# Changing a nanobody against a bacterial macro domain protein

The target is a bacterial macro domain-containing protein: MLERIEVTAGDLLAAPVDAIVNAANERLHHGGGLARAIASAAGPELVRESREIGFVPTGQAVATTAGRLPQRYVLHTPGPLWRGGGEGEPELLADCHRSVVALAAQLGARSLALPAISTGIFGYPVGLAAEVAVPATAEALARHPEVERVRFCLREAEAHQAFARALSAARGQTP

The starting nanobody, numbered sequentially along its chain, is: QVQLQESGGGLVQPGGSLRLSCAASGTLYKVPGAGWYRQAPGKERELVASIYEKVMHYYAESVEGRFTISRDNVKNTLYLQMNSLKPEDTAMYYCRDVGLMSWGQGTQVTVSS

A model of the two together, with the target as the first chain:
């Protein structure tokens, strides 16, 4: 449901939500970018839990505790590596959003905050990612009414604008 | 809350077979993924096999070709069929879904003559 989705410029790690999403890799090695920031802020318990899990396929998700972060959970989802769009990347990115919303519902998390999955070092063009992410999240929310709010926490102006445009387009509105 | 109970372990000879079961209450069949893990004495717990929604399977290299993970959504049960067992497969085996934050007691598998 589109009214439950918002786009903000706020800090993902400080978001006042039950769970945040980590744009992870399949091995849950949180060595760079957002994943490193999350692991550093959460502390060693999240890292140990990630190592015990060991592997998550692209498009799927798993939960850890949030450690020292203020949220209850971190949901780790590996997004696709961009190879031009013809290798199933849109479907896999949609799967990431479906998986984290479903997992949030399972955990009793009523609110969720996300980054722009796959748009950093994985190279997914941010405009195209927003056009997949917003509708996929809306579809997932329709199946999970217990998830009351989803926030895309996007500091970079290009990402924020792309997701805001995608949200307006999905609502059938022009900004 | 999901509660998991592992069973089906035991003592078996090298080359033998066992089938482990993980019975779940609640919503295991609604969660997109689950897996089997093992912990041998003095070692860290490791992923053995996992299954996600569309029969996506992952196997640790050490068990590939010998172990098969499956799930029965009607019985709300996860299985691990273990064939051609070797002494190095001796461990406590645990099941886990993607949302569970804690480990159960597990089921012991011992492969020895």
């Amino acid at each position: 449901m589109l009214e439950r989705i918002e786009v903000t410029a706020g800090d993902l790690l400080a978001a006042p939500v039950d769970a945040i999403v980590n744009a992870a890799n399949e091995r849950l090695h949180h060595g760079g970018g957002l994943a490193r920031a999350i692991a550093s802020a959460a502390g060693p318990e999240l890292v140990r839990e990630s190592r015990e899990i060991g592997f998550v396929p692209t498009g799927q998700a798993v939960a850890t505790t949030a450690g020292r972060l203020p949220q209850r959970y971190v949901l780790h989802t590996p997004g696709p590596l961009w190879r031009g769009g013809g290798e199933g990347e849109p479907e896999l990115l949609a799967d990431c959003h479906r998986s984290v919303v479903a997992l949030a519902a399972q955990l009793g998390a009523r609110s969720l905050a996300l980054p722009a999955i796959s748009t950093g070092i994985f190279g997914y063009p941010v405009g195209l990612a927003a056009e997949v992410a917003v509708p996929a999240t809306a579809e997932a929310l329709a199946r999970h009414p217990e998830v009351e709010r989803v926030r895309f926490c996007l500091r970079e102006a290009e990402a924020h604008q792309a997701f805001a445009r995608a949200l307006s387009a999905a609502r059938g509105q022009t900004p | 809350q999901v509660q998991l109970q592992e069973s089906g372990g035991g003592l078996v000879q090298p080359g033998g077979s066992l089938r482990l079961s993980c019975a779940a209450s609640g919503t295991l069949y609604k969660v997109p993924g689950a897996g089997w893990y093992r912990q041998a004495p003095g070692k860290e717990r490791e992923l053995v096999a996992s299954i996600y929604e569309k029969v996506m399977h992952y196997y640790a290299e050490s068990v590939e070709g010998r172990f098969t993970i499956s799930r029965d959504n009607v019985k709300n049960t996860l299985y691990l069929q273990m064939n051609s067992l070797k002494p190095e497969d001796t461990a406590m085996y645990y099941c886990r879904d993607v949302g569970l934050m804690s480990w159960g007691q597990g089921t012991q598998v011992t492969v020895s003559s």

Every structure and binding outcome here is a computed prediction, and none has been measured.

1. Q: Binder Y52 rests against target P57 and Q60, while binder Y58 lies on target F55 and hydrogen-bonds to R27. Does the Y52I, Y58A variant bind more tightly than the starting design? A: No, predicted binding is far weaker, and no reliable bound structure emerges. One or both rings probably supply important contact surface.

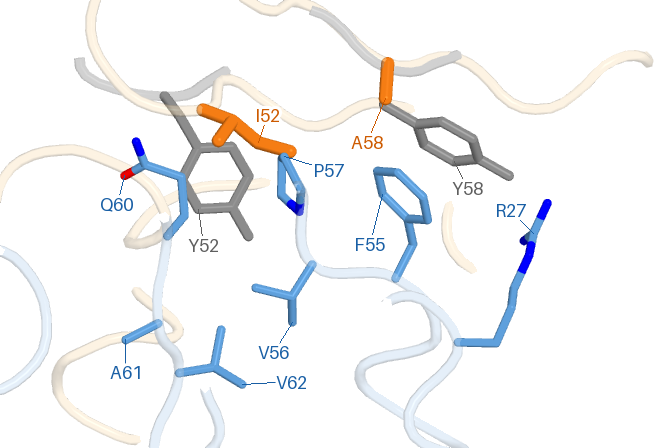
Y52I and Y58A laid onto the earlier pose near target R27, F55, P57 and Q60, with old side chains gray, new ones orange and target residues blue. The close-ups each come from a single predicted structure, whose polar contacts are dashed; only those that persist from model to model count as bonds in the text.

2. Q: Binder E53 grazes target Q60, and binder G99 just reaches target L103 and L107. Does E53G with G99Y do anything to binding? A: Yes, it greatly weakens predicted binding. The nanobody has no dependable placement, so the contacts cannot say which change is responsible.

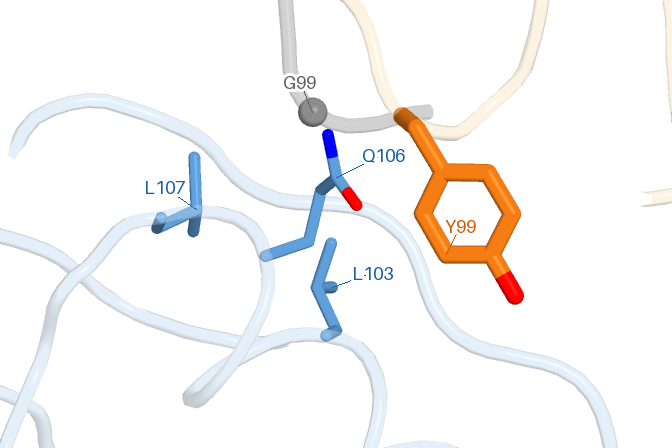
G99Y beside target L103, Q106 and L107.

3. Q: G99F alone puts a ring on the glycine near target L103 and L107. Is this a stronger or weaker binder than the current lead, still the starting design? A: Much weaker, by prediction, with no convincing pose. A hydrophobic ring near leucines is evidently not enough in this sequence.

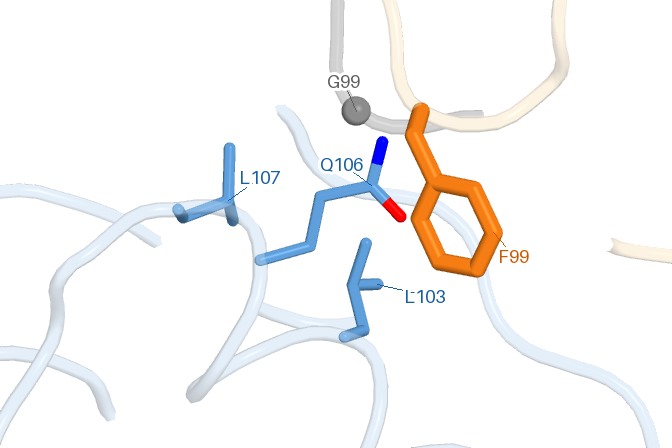
G99F beside target L103, Q106 and L107.

4. Q: Is binding lost with Y58N, which replaces the tyrosine touching target F55 and R27? A: Yes, predicted binding declines sharply, and the pose becomes uncertain. Asparagine can still make hydrogen bonds, so the likelier loss is a flat ring to lay against F55.

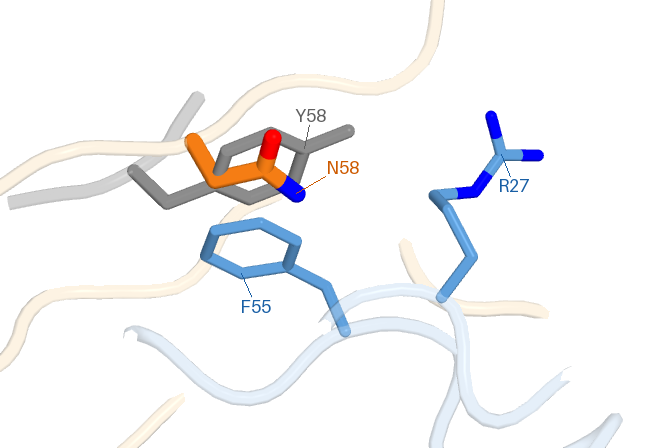
Y58N beside target R27 and F55.

5. Q: Binder K30 has no consistent target contact, and E53 only brushes target Q60. With K30L and E53M, would the nanobody hold on more firmly? A: No, less firmly in the prediction. M53 skims target S99, and the salt bridge from binder E44 to target R51 disappears. Losing that charge pair may explain the decline.

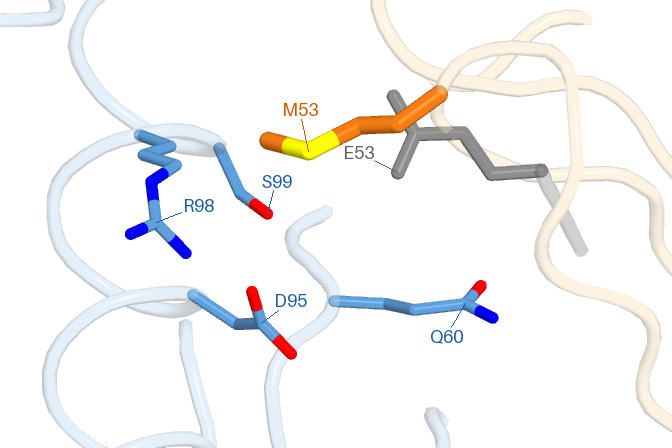
E53M with target Q60, D95, R98 and S99.

6. Q: Binder R96 leans on target I53, and binder G99 sits at the edge of target L103 and L107. Up, down, or flat: binding after R96N and G99R? A: Far down, as computed, with no trustworthy pose. Shortening residue 96 or putting a charge beside the leucines could each be costly.

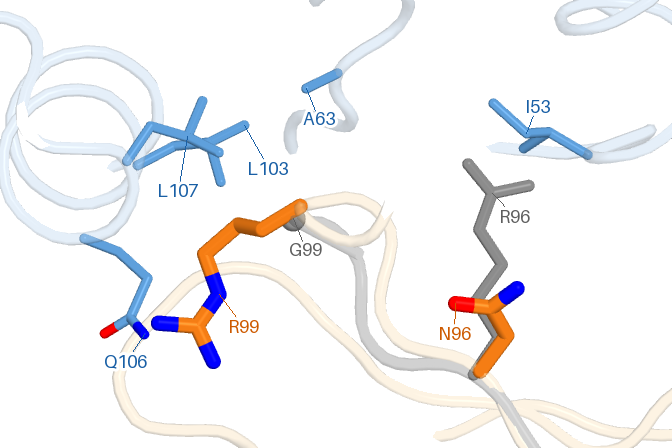
R96N and G99R laid onto the earlier pose near target I53, L103 and L107.

7. Q: Y58H changes the tyrosine on target F55 and R27, and G99Y changes the glycine near target L103 and L107. Does this variant bind more tightly than the current lead? A: Yes, it is predicted to bind far more tightly, and both changes carry forward. H58 stays against F55 without the R27 hydrogen bond, Y99 lies on target L103 and Q106, and binder M101 gains target L107. Binder V31 leaves Q106, and binder V98 loses its backbone hydrogen bond to target A63. Better coverage of the target helix plausibly outweighs these losses. Yet G99Y also appears in round 2, so its value seems to depend on the surrounding sequence, and neither change earns the credit alone.

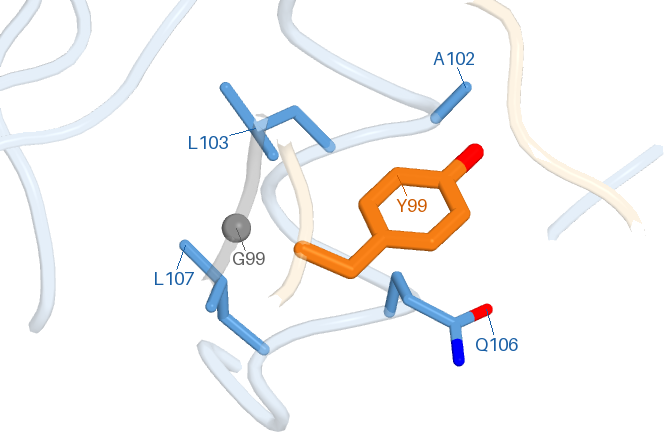
G99Y beside target A102, L103, Q106 and L107.

8. Q: Binder H58 contacts target F55, and binder V98 contacts target V62. Do H58L and V98I affect binding at all? A: Yes, they weaken predicted binding severely, leaving no credible pose. Leucine may be a poor substitute for a ring, or isoleucine may be too large for the valine's place.

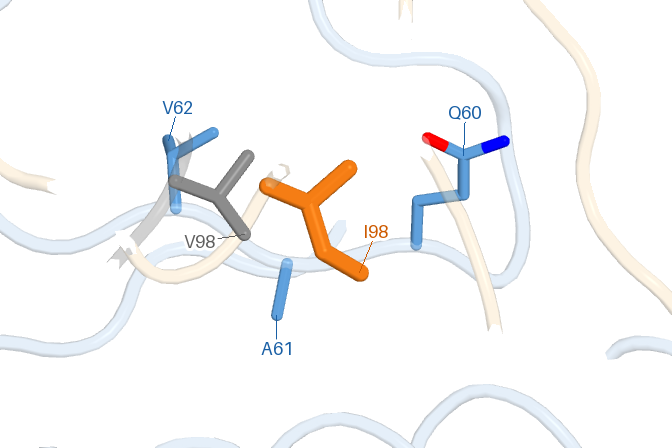
V98I beside target Q60, A61 and V62.

9. Q: Binder E53 lightly touches target Q60, while binder L100 has no lasting contact. Is the E53I, L100R variant stronger or weaker than the current lead? A: Stronger, by prediction, and both changes stay. Binder I53 still only grazes Q60 and R100 finds no regular partner, so the contacts do not explain the gain.

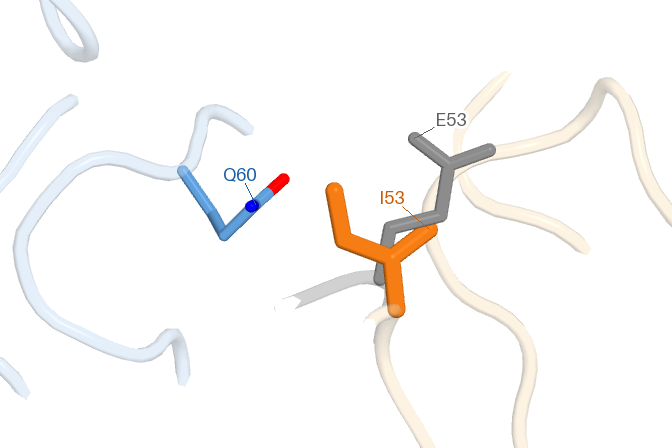
E53I beside target Q60.

10. Q: Binder P32 brushes target Q60, and binder Y99 covers target L103 and Q106. Is binding lost with P32S and Y99N? A: Yes, modelled binding falls steeply. S32 grazes Q106, while N99 moves onto target V62 and hydrogen-bonds to the A63 backbone. Binder Y52 gains contacts too, but binder Y37 and R45 stop packing against target E52, and binder M101 leaves target T65. The new hydrogen bonds apparently cannot repay the lost packing.

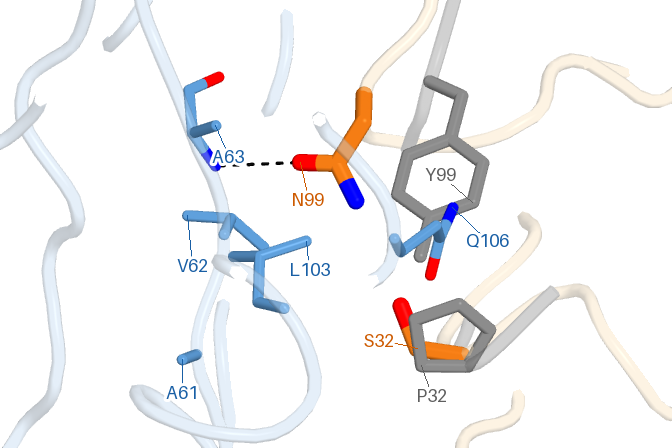
Y99N and P32S near target V62, A63, L103 and Q106, with the old binder laid onto the new pose.

11. Q: Binder V98 sits against target V62. Would V98L give a firmer hold? A: No, the expected hold is much less firm. L98 reaches target I53 as well as V62, and binder Y37 and Y52 gain hydrogen bonds to the target backbone. However, binder R45 loses its packing on target E52, and binder M101 loses target T65 and L107. The larger side chain probably shifts the nanobody, improving local contact at the expense of the wider fit.

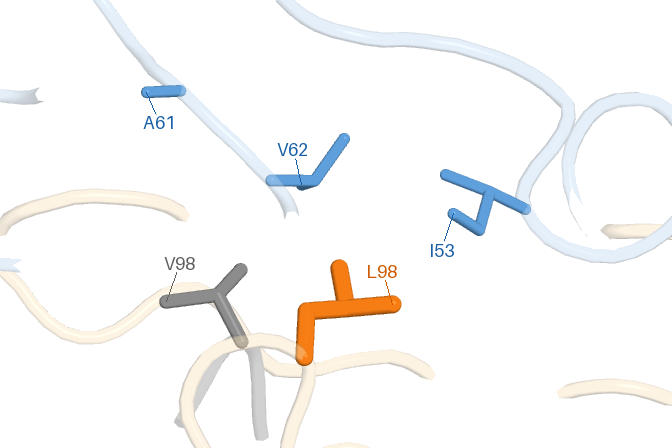
V98L beside target I53, A61 and V62.

12. Q: Y99L replaces the ring lying on target L103 and Q106. Is binding up, down, or flat? A: Down a long way in the prediction. L99 keeps only Q106, and binder R45 and M101 lose the same packing as in round 11. Tyrosine's length and flat shape seem to matter more than hydrophobicity alone.

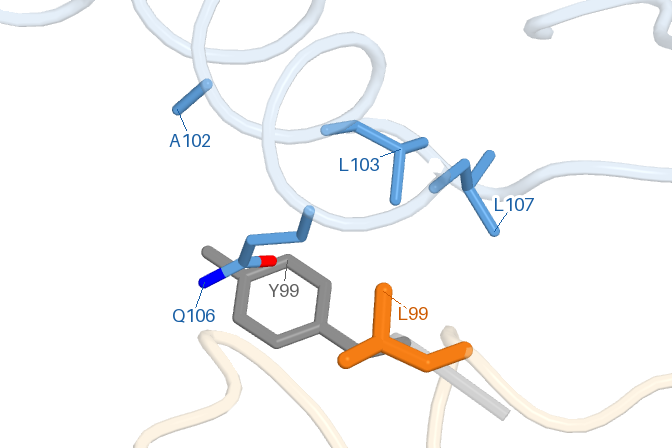
Y99L beside target A102, L103, Q106 and L107.

13. Q: Binder Y52 presses on target P57 and Q60. Does the Y52S variant bind more tightly than the current lead? A: No, computed binding is far weaker, with no clear bound arrangement. Aromatic rings often stack well on proline, and serine is probably too small to replace that surface.

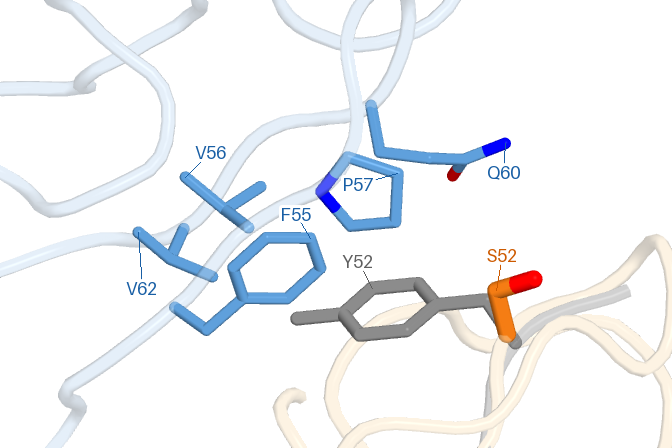
Y52S laid onto the earlier pose near target F55, P57, Q60 and V62.

14. Q: Binder I53 grazes target Q60, and binder R96 now only brushes the target's own I53. Do I53F and R96K do anything to binding? A: Yes, they weaken it in the prediction. F53 makes fuller contact with Q60, but K96 has no stable partner and binder Y37 loses target E52. Arginine may help support that region, though the pair leaves the cause open.

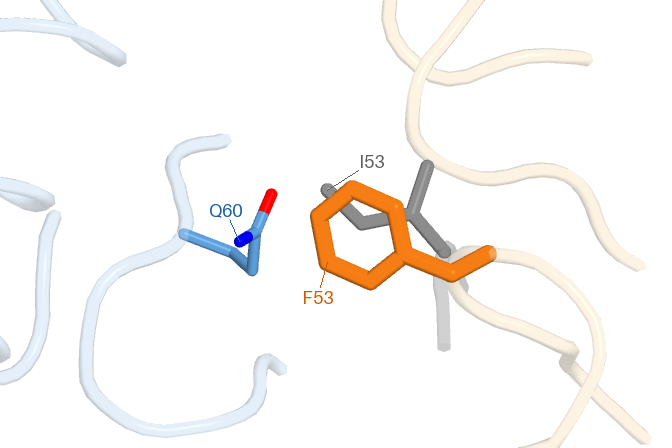
I53F beside target Q60.

15. Q: Binder P32 skims target Q60, and binder Y52 meets target P57 and Q60. Is the P32G, Y52P variant a stronger or weaker binder? A: Far weaker, as modelled, and without a reliable pose. Losing the ring could be enough, as in round 13, and both changes may also disturb loop shape.

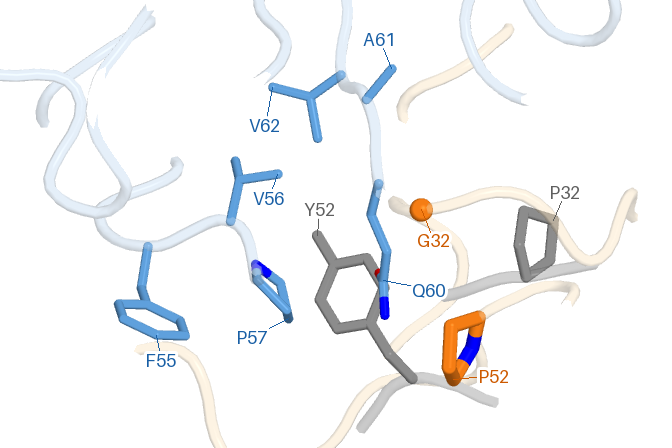
Y52P and P32G near target F55, P57, Q60 and V62.

16. Q: Binder M56 rests on target P57. Is binding lost with M56K? A: No, predicted binding improves, and the change is kept. K56 makes no persistent target contact, while neighboring binder V55 settles onto P57. Lysine may favor the solvent and let valine take over the site.

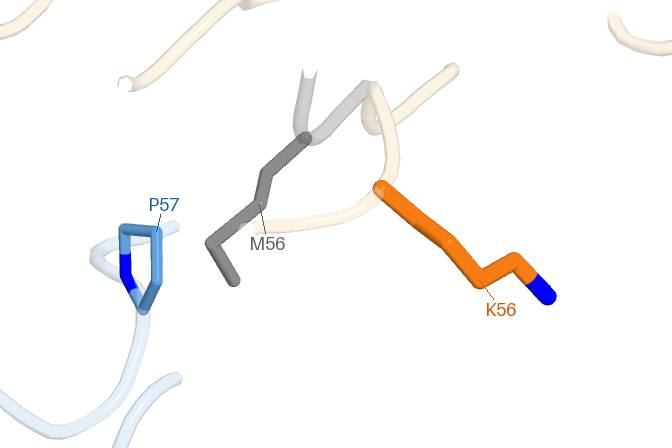
M56K beside target P57.

The best design carries E53I, M56K, Y58H, G99Y and L100R. It has a confidently modelled interface and is predicted to bind far better than the start.

Its sequence is: QVQLQESGGGLVQPGGSLRLSCAASGTLYKVPGAGWYRQAPGKERELVASIYIKVKHHYAESVEGRFTISRDNVKNTLYLQMNSLKPEDTAMYYCRDVYRMSWGQGTQVTVSS

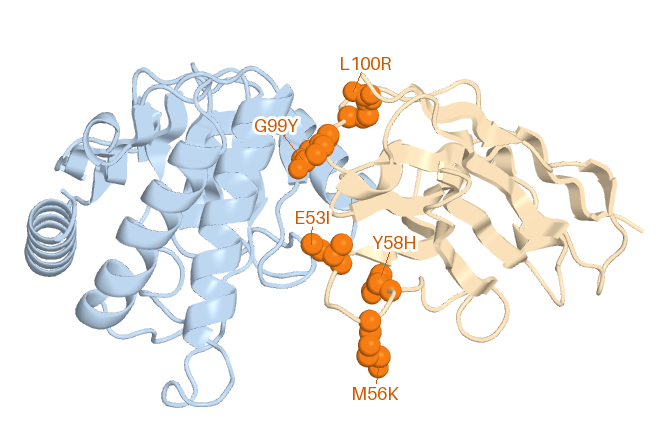
The whole final complex, with the target pale blue, the binder pale orange and side chains that differ from the start as orange spheres.

What does this target want from a binder? The predictions favor rings at three binder positions: tyrosine at 52 against target P57 and Q60, histidine at 58 against target F55, and tyrosine at 99 against target L103 and Q106. The last two are best taken together, since a ring at 99 fares badly in both variants that retain Y58. A compact valine suits binder position 98, against target V62.

The modelled interface also relies on binder residues that are never varied. M101 spans target A63, T64, T65, Y73 and L107, and V55 covers target P57. In the framework, Y37 lies on target E52 and I53, while binder E44 and R45 form salt bridges with target R51 and E52, respectively. At the binder's margins, the predictions favor K56 and the pairing of I53 with R100, despite little direct contact.

They argue against removing the rings at 52, 58 or 99, enlarging V98, or accepting a new local contact that costs the packing of binder M101 or the framework's hold on target R51 and E52.